Designing a nanobody against Gem-associated protein 7-like isoform X2 from Diaphorina citri

Target sequence: MDVDRTSSRSDEEIAAEMREKFLKTMSSLSGQPCTINMFERTVVTAEFQGTNSDLTEFYVRNLKTPIGTFHEHALLRVDDIVDIEI

Starting nanobody, numbered sequentially rather than by an antibody scheme: QVQLVESGGGVVQTGDSLMLSCTVSGHTFSIFAMGWFRQTPRKQREFVAAIFSFNDFRIYGNSVKGRFTVSRDNAKNMVYLRMNSLKPEDTAVYFCAVSRTGDGLLVRPNNYDYWGQGTQVTVSS

Here is the predicted structure of the unmutated complex.
Amino acid sequence: MDVDRTSSRSDEEIAAEMREKFLKTMSSLSGQPCTINMFERTVVTAEFQGTNSDLTEFYVRNLKTPIGTFHEHALLRVDDIVDIEI
Amino acid sequence: QVQLVESGGGVVQTGDSLMLSCTVSGHTFSIFAMGWFRQTPRKQREFVAAIFSFNDFRIYGNSVKGRFTVSRDNAKNMVYLRMNSLKPEDTAVYFCAVSRTGDGLLVRPNNYDYWGQGTQVTVSS
């Protein structure tokens, strides 16, 4: 059976690996200015800082909202985010 | 052997929409992310968009500002780029790419392991 060595990994192990890779990739964005498109056509700008291990929150600095509100530190729920632009 | 094949390029007018497709085949690994880049003769490859296979999270390059949408069909191992409100400056060869490792910034070409041959998109005035 030569072709199945890597395929013997469980779906659970693969998912955990992908979650870890996602965390590492998002951590590499630390300090990166970005535009964050949120639901209800809300667009904010901020410096990305990180995400929690559950992948439910993004930590940002210098958040600016469309109406001009400024937050030096903010937690954004990932469920409220459509995508980011960098 | 791993193959990425882009399709859907062509010549269009300013303001038009176009959809590019990319089929990934021959891989024996789980794909971490799929991305689109573009290149003109005067420039290095420019990041356009990426989508993570794990959770469909999307990242876009600043130059496409809400005009482009990346998506995928996991069952078919396909990734798509829908391009709206096209401008002459979008004229380029568009490449799809696959990342296995996930280390580093997905905006960098060096973090992608496999590349397609590219499809030309030309936007005329």
């Amino acid at each position: 059976m030569d072709v199945d060595r890597t395929s013997s990994r469980s779906d659970e192990e693969i998912a955990a690996e992908m979650r870890e890779k996602f965390l590492k990739t998002m951590s590499s964005l630390s300090g990166q200015p970005c535009t964050i498109n949120m639901f209800e056509r809300t667009v904010v700008t901020a410096e990305f800082q990180g995400t929690n291990s559950d992948l439910t929150e993004f930590y940002v600095r210098n958040l600016k909202t469309p109406i001009g509100t400024f937050h030096e530190h903010a937690l954004l729920r990932v469920d409220d985010i459509v995508d980011i632009e960098i | 052997q791993v193959q990425l094949v882009e399709s859907g390029g062509g010549v269009v007018q300013t303001g038009d929409s176009l959809m590019l497709s990319c089929t990934v085949s021959g891989h024996t690994f789980s794909i971490f992310a799929m991305g689109w880049f573009r290149q003109t003769p005067r420039k290095q490859r420019e990041f356009v968009a990426a989508i993570f296979s794990f959770n469909d999270f999307r990242i876009y390059g600043n130059s496409v500002k809400g005009r482009f949408t990346v998506s995928r069909d996991n069952a078919k191992n396909m990734v798509y780029l829908r391009m709206n409100s096209l401008k002459p400056e979008d004229t380029a060869v568009y490449f799809c790419a696959v990342s296995r490792t996930g280390d580093g910034l997905l905006v960098r070409p060096n973090n992608y392991d496999y590349w397609g041959q590219g499809t030309q998109v030309t936007v005329s005035s």

None of these binders has been made or assayed, so all structures and binding effects are computed.

1. What do Phe54Tyr/Leu106Gly, in the binder's CDR2 and CDR3, do to the starting design? Prediction: affinity is higher, and this variant becomes the running best. Tyr54 keeps the old ring's contacts with target Met18, Arg19 and Leu55 and adds Phe22. Gly106 only grazes target Thr25, where leucine rested, while binder Phe47 gains contact with target Ile86. Tyrosine may suit a partly polar patch, but neither substitution can be credited alone.

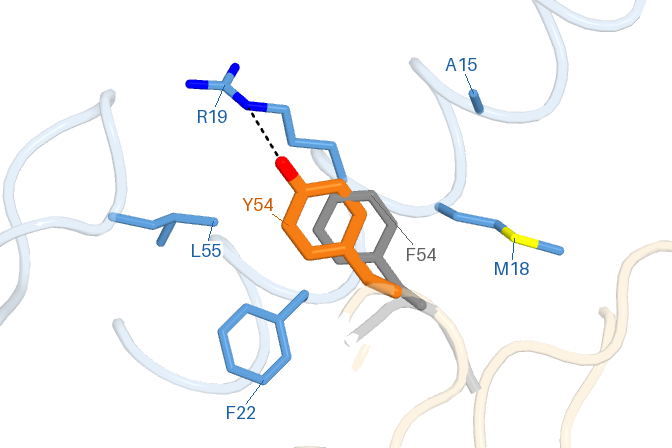
Phe54Tyr near target Met18, Arg19, Phe22 and Leu55, with the old side chain gray, the new one orange and target residues blue. In every panel, a dashed line is a polar contact in that particular model; the description keeps to bonds found in a majority of the models.

2. How does Tyr54Arg/Phe57Leu/Gly106Gln/Asn110Glu, spanning CDR2 and CDR3, compare? Prediction: affinity is lower than for the running best. The binder shifts, and Arg54 trades the tyrosine's contacts for target Asp54, hydrogen bonding to its backbone. Leu57 retains target Phe58 and Ile81 but loses Phe22 and Ile84. Gln106 and Glu110 make no lasting contact. Removing two aromatic rings probably weakens the hydrophobic fit.

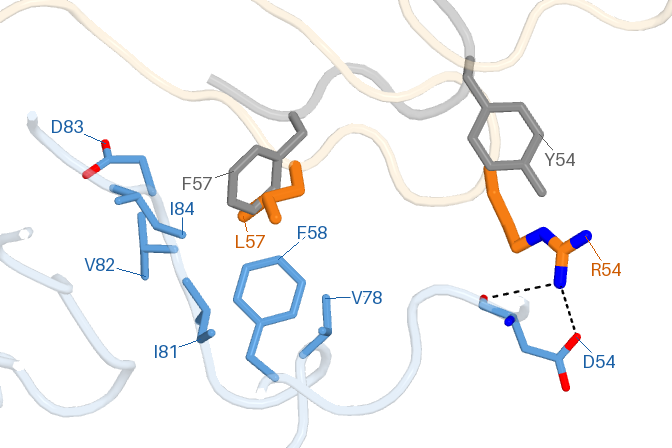
Phe57Leu and Tyr54Arg with target Asp54, Phe58, Ile81 and Ile84.

3. What follows from Tyr54Phe/Asn55Trp, at neighboring CDR2 positions? Prediction: the pair is computed to be strongly unfavorable. Both original residues touch target Phe22, but the variant cannot be placed reliably, so its contacts are unknown. The bulky tryptophan may crowd this spot, or the missing hydroxyl may matter.

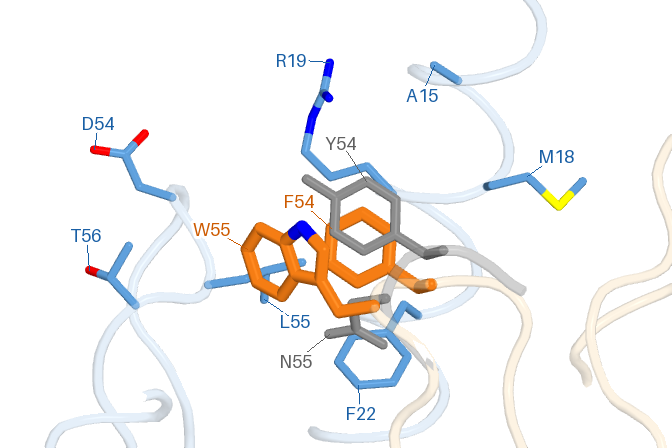
Tyr54Phe/Asn55Trp beside target Met18, Arg19, Phe22 and Leu55.

4. What about Phe29Lys/Phe57Thr/Gly104Pro/Leu105Met, which alters all three CDRs? Prediction: affinity is much lower, and no dependable binding arrangement emerges. In the running best, Phe57 lies among target Phe22, Phe58, Ile81 and Ile84, a hydrophobic pocket that threonine would probably fill poorly. Proline could also disturb the backbone hydrogen bond from binder position 104 to target Thr25. The individual effects cannot be separated.

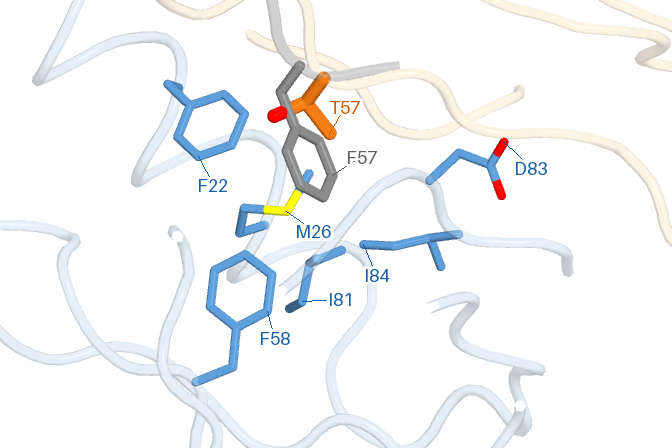
Phe57Thr among target Phe22, Phe58, Ile81 and Ile84.

5. What happens when Leu105Glu puts a charge in CDR3? Prediction: this substitution is computed to be favorable and joins the running best. Glutamate touches target Ser28 just as leucine did. Binder Gly106 gains a backbone hydrogen bond to target Thr25, while Tyr54 loses contact with target Met18. No salt bridge appears, so the benefit may come from a small adjustment of the loop.

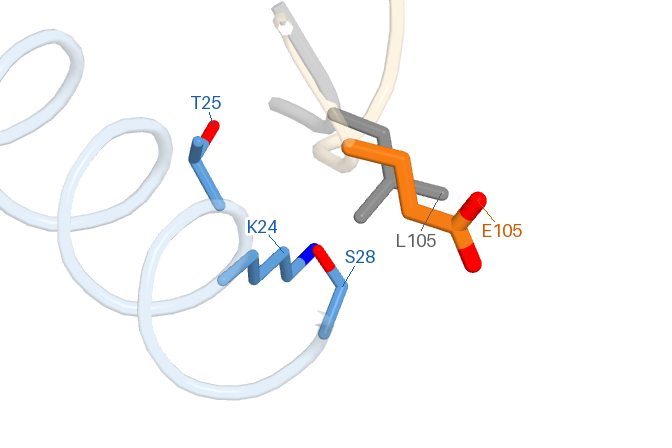
Leu105Glu beside target Lys24, Thr25 and Ser28.

6. Does Ile59Leu, an exchange of isomers in CDR2, make a difference? Prediction: affinity is lower. Isoleucine contacts the target's terminal Ile86, whereas leucine contacts Ile84 instead. With size and hydrophobicity unchanged, shape is the likely cause: isoleucine branches closer to the backbone, which also tends to suit a strand.

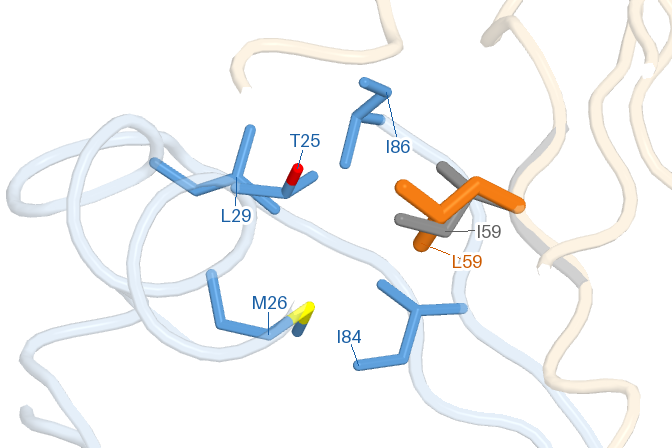
Ile59Leu near target Leu29, Ile84 and Ile86.

7. How does Tyr54Phe/Glu105Leu, restoring two starting residues, fare? Prediction: the combination is computed to be highly unfavorable. Phe54 touches target Met18 in place of Phe22, and Leu105 stays against target Ser28. Binder Gly106 loses its hydrogen bond to target Thr25, although binder Asn55, Ile59 and Gly104 gain contacts. These modest exchanges do not explain so large a drop.

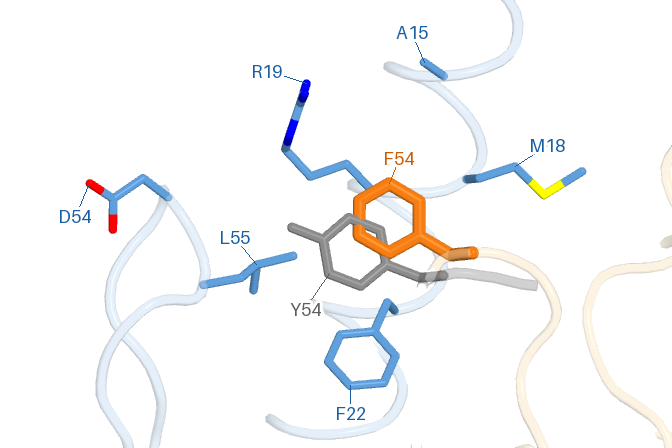
Tyr54Phe with target Met18, Arg19, Phe22 and Leu55.

8. What is the effect of adding a hydroxyl in CDR1 with Phe32Tyr? Prediction: affinity is about the same, so the running best stands. The ring still lies against target Met18, Lys21 and Phe22, and tyrosine adds hydrogen bonds to Thr25 and the Lys21 backbone. These may only repay the cost of taking the hydroxyl out of water.

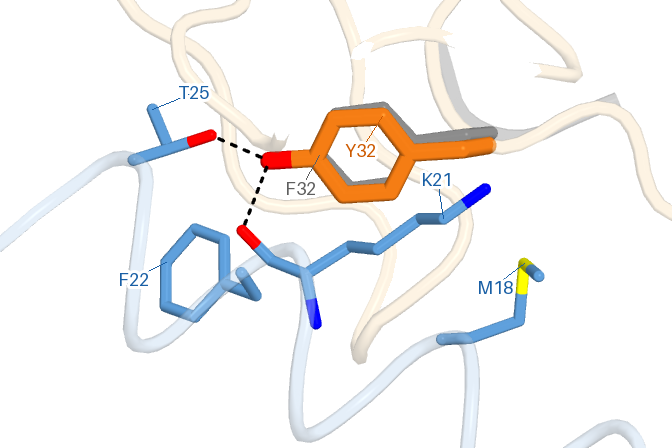
Phe32Tyr beside target Met18, Lys21, Phe22 and Thr25.

9. Where does Phe29Ser/Glu105Leu, in CDR1 and CDR3, leave the design? Prediction: the pair is computed to be neutral and is not kept. Neither residue at binder position 29 engages the target steadily, Leu105 keeps the contact with target Ser28, and binder Ser30 gains a hydrogen bond to target Arg9. Since Leu105 is tolerated here, Tyr54Phe is the likelier source of the loss in variant 7, though Ser29 could be compensating.

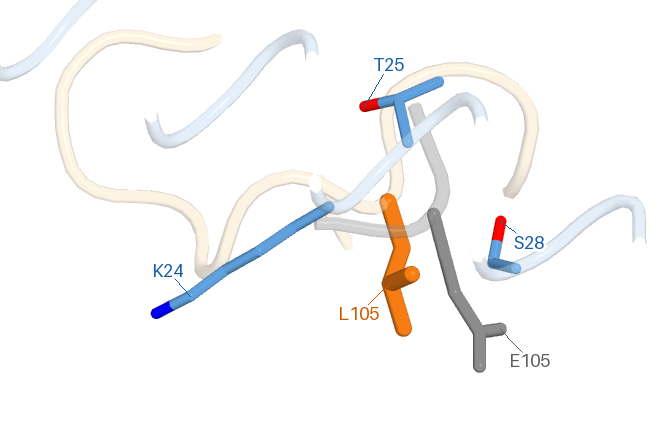
Glu105Leu near target Lys24, Thr25 and Ser28.

10. And an aromatic ring at that CDR3 position, Glu105Phe? Prediction: affinity is essentially unchanged, and Glu105 stays. Phenylalanine reaches target Lys24 as well as Ser28, and binder Tyr54, Asn55 and Ile59 pick up contacts. That such different side chains perform alike suggests an exposed site with no strict need for a charge.

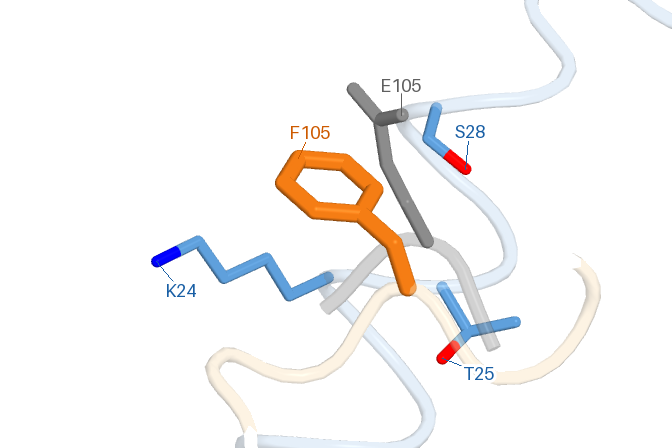
Glu105Phe next to target Lys24, Thr25 and Ser28.

11. What does Tyr54Arg in CDR2 do on its own? Prediction: it is computed to be strongly unfavorable. Arginine keeps contact with target Phe22 and Leu55 and hydrogen bonds to the Asp54 backbone, but loses Arg19. Binder Asn62 also loses its backbone bond to target Ile86. A flexible, positive side chain is probably a poor replacement for a ring between hydrophobic residues and the target's own arginine.

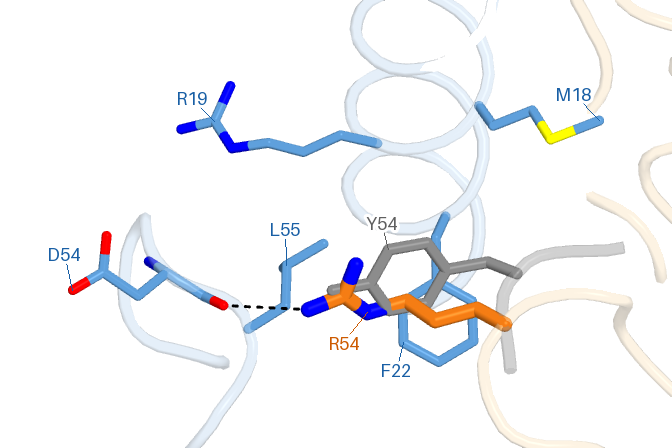
Tyr54Arg with target Arg19, Phe22, Asp54 and Leu55.

12. How is Phe57Tyr/Thr101Val, in CDR2 and CDR3, received? Prediction: affinity falls far below that of the running best, and the model finds no trustworthy placement. Thr101 only brushed target Lys21, whereas Phe57 sat among target Phe22, Phe58, Ile81 and Ile84. A hydroxyl forced into that nonpolar pocket is a plausible cause, but the valine may contribute.

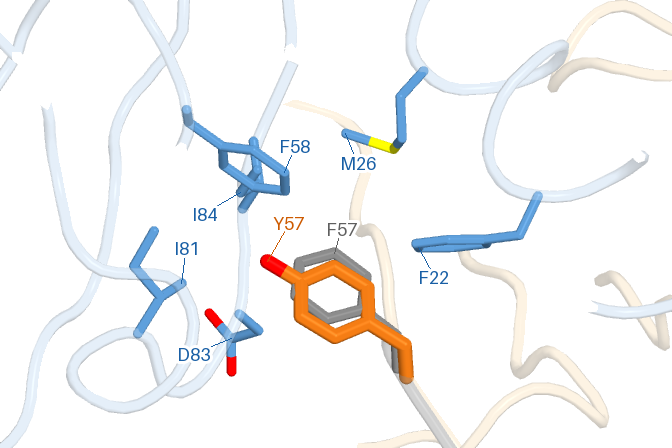
Phe57Tyr among target Phe22, Phe58, Ile81 and Ile84.

13. What comes of Ile31Lys/Ser53Ala, in CDR1 and CDR2? Prediction: the pair is computed to be unfavorable. Both original residues only skim target Met18. Lys31 now meets target Ile14 and Ala53 settles against Met18, but binder Phe32 loses its hold on target Met18, Lys21 and Phe22. The gains seem too small to offset that loss along the target's helix.

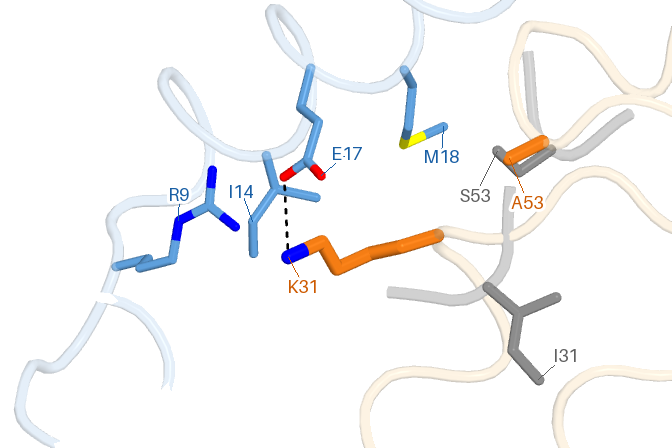
Ile31Lys/Ser53Ala near target Ile14, Glu17 and Met18.

14. What if Tyr54Phe/Asn55Leu/Gly102Ala/Glu105Leu makes CDR2 and CDR3 more hydrophobic? Prediction: affinity is far lower. Phe54 keeps the tyrosine's partners, the binder's new Leu55 finds none, Ala102 grazes target Lys21 and Thr25, and Leu105 adds target Leu29. The contact from binder Phe47 to target Ile86 disappears, as does the bond from Gly106 to target Thr25. Tyr54Phe again accompanies a large loss, which hints that the hydroxyl matters, although the contacts do not show why.

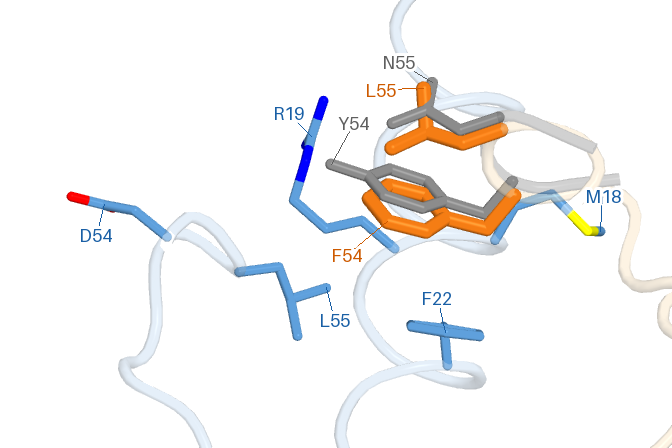
Tyr54Phe/Asn55Leu beside target Arg19, Phe22 and Leu55.

15. What is the result of Phe32Leu/Arg58Pro/Ser99Asp/Pro109Val, spread across the three CDRs? Prediction: affinity is higher, and all four substitutions enter the running best. Asp99 forms a salt bridge with target Lys21, where serine had no stable contact. Leu32 keeps target Met18 and Lys21 and exchanges Phe22 for Glu17. Pro58 preserves the backbone bond to target Ile84 and adds contact with Asp83, while Val109 stays clear of the target. Binder Asn62 and Arg100 lose backbone bonds. The charge pair is an appealing explanation, but no variant isolates it.

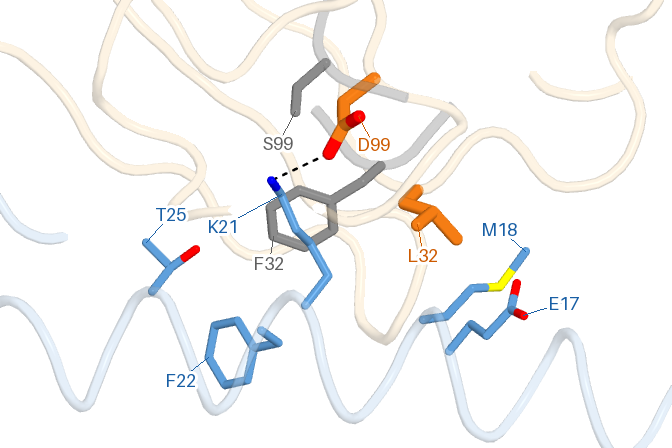
Phe32Leu and Ser99Asp with target Glu17, Met18, Lys21 and Phe22.

16. What happens when Phe52Gly removes a CDR2 side chain? Prediction: the substitution is computed to be very unfavorable, leaving the binder's position uncertain. Phe52 covered target Lys21, Phe22 and Thr25 on the helix. Glycine probably leaves a gap there and may loosen the loop too.

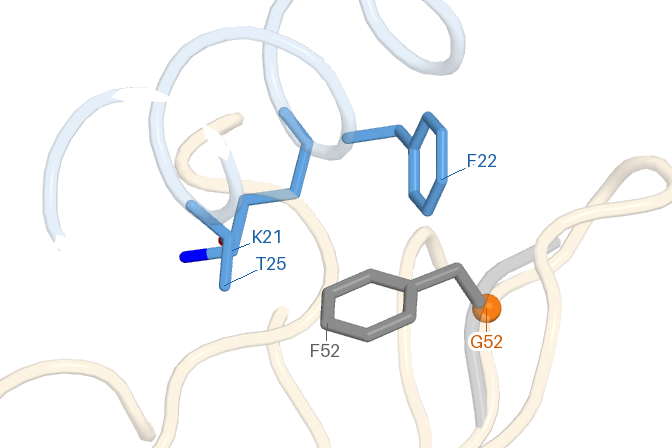
Phe52Gly, laid onto the earlier design's pose, by target Lys21, Phe22 and Thr25.

17. How does Tyr54Arg/Asp56Gly behave in the current CDR2? Prediction: affinity is much lower. Arg54 holds on to target Met18 and Leu55 but gives up Arg19 and Phe22. Binder position 56 has no steady partner before or after, and Asn62 regains its backbone bond to target Ile86. The result is consistent with the penalty for arginine alone in variant 11.

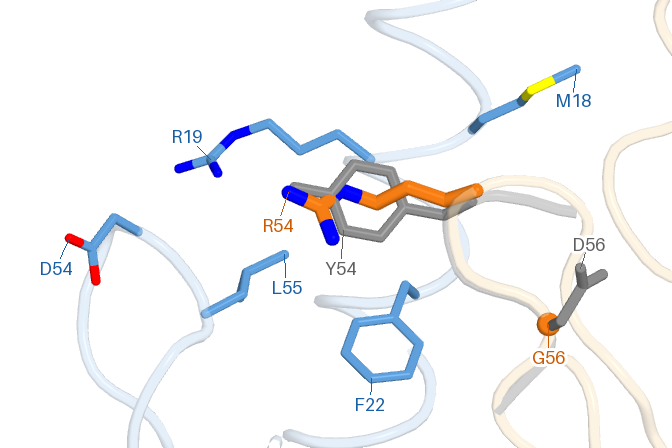
Tyr54Arg/Asp56Gly near target Met18, Arg19, Phe22 and Leu55.

18. What does Phe29Leu/Ser30Asn/Phe57Ile/Glu105Lys, touching each CDR, bring? Prediction: the set is computed to be unfavorable. Leu29 and Asn30 both contact target Ile14. Ile57 keeps target Phe22, Ile81 and Ile84 but no longer reaches Phe58, Val78 or Asp83. Lys105 leaves target Thr25 and Ser28 for the like-charged Lys24, and binder Gly66 loses its bond to target Glu85. An underfilled pocket and charge repulsion could both contribute.

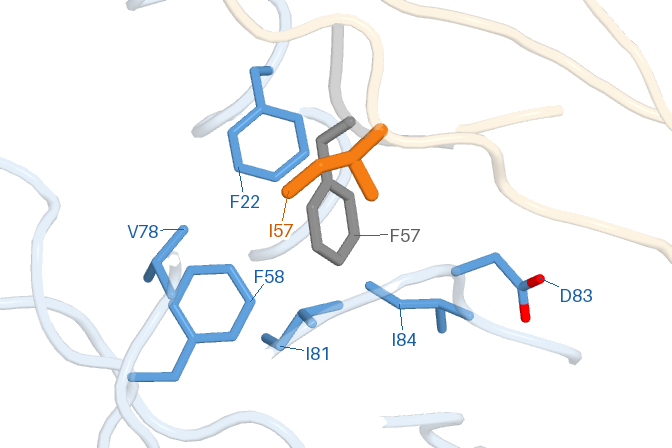
Phe57Ile among target Phe22, Phe58, Val78, Ile81, Asp83 and Ile84.

19. How do the CDR2 substitutions Tyr54Arg/Ile59Leu act together? Prediction: affinity is far lower. Arg54 touches the same target residues as tyrosine, so its chemistry probably matters more than its reach. Leu59 again moves from target Ile86 to Ile84, and binder Pro58 loses its backbone bond to Ile84. Each substitution was also computed to be unfavorable alone.

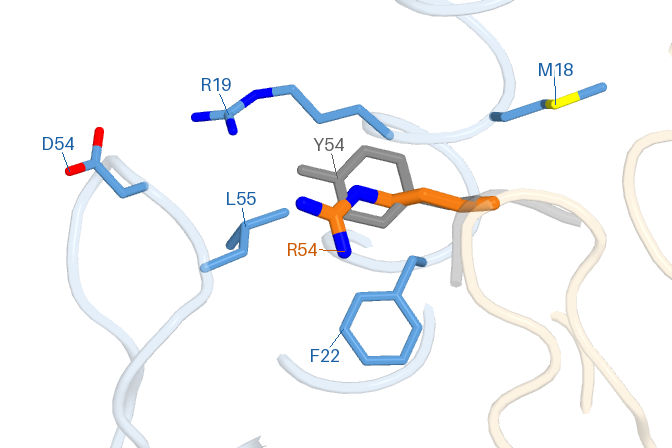
Tyr54Arg beside target Met18, Arg19, Phe22 and Leu55.

The best design overall is variant 15, which carries Phe32Leu/Phe54Tyr/Arg58Pro/Ser99Asp/Leu105Glu/Leu106Gly/Pro109Val relative to the start. Its predicted affinity is much higher than the starting nanobody's, and its interface is modelled with confidence.

Final sequence: QVQLVESGGGVVQTGDSLMLSCTVSGHTFSILAMGWFRQTPRKQREFVAAIFSYNDFPIYGNSVKGRFTVSRDNAKNMVYLRMNSLKPEDTAVYFCAVDRTGDGEGVRVNNYDYWGQGTQVTVSS

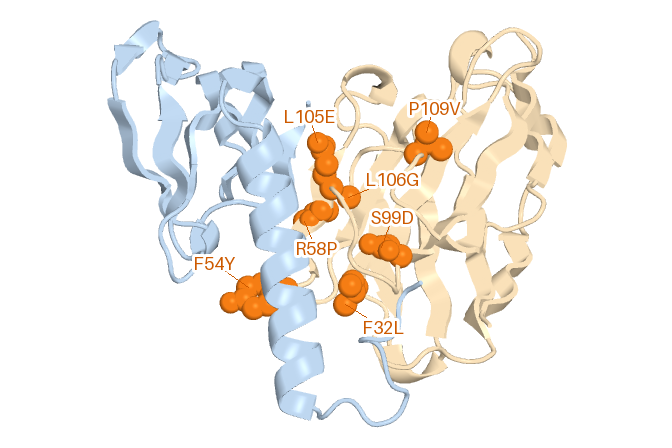
The whole final complex, with the target pale blue, the binder pale orange and side chains that differ from the start as orange spheres.

The predictions favor a binder that covers the target's helix from Ile14 to Ser28 and pairs with its C-terminal strand. Three aromatic residues in CDR2 appear to carry the interface: Phe52 against target Lys21, Phe22 and Thr25; Tyr54 against target Met18, Arg19, Phe22 and Leu55; and Phe57 in the pocket lined by target Phe22, Phe58, Val78, Ile81 and Ile84. Along the strand, binder Pro58 and Tyr60 make backbone hydrogen bonds, while Ile59 supplies a branched hydrophobic side chain against target Ile86.

Around this core, the favored design places Leu32 and an acidic Asp99 by target Lys21, and Gly106 by target Thr25, though each arrived with other substitutions. Binder position 105 is more permissive, with glutamate and phenylalanine performing alike. The predictions argue directly against glycine at binder position 52, arginine at 54 and leucine at 59. They also discourage returning to phenylalanine at 54 or replacing Phe57 with smaller or hydroxyl-bearing residues, although that evidence comes only from combined substitutions.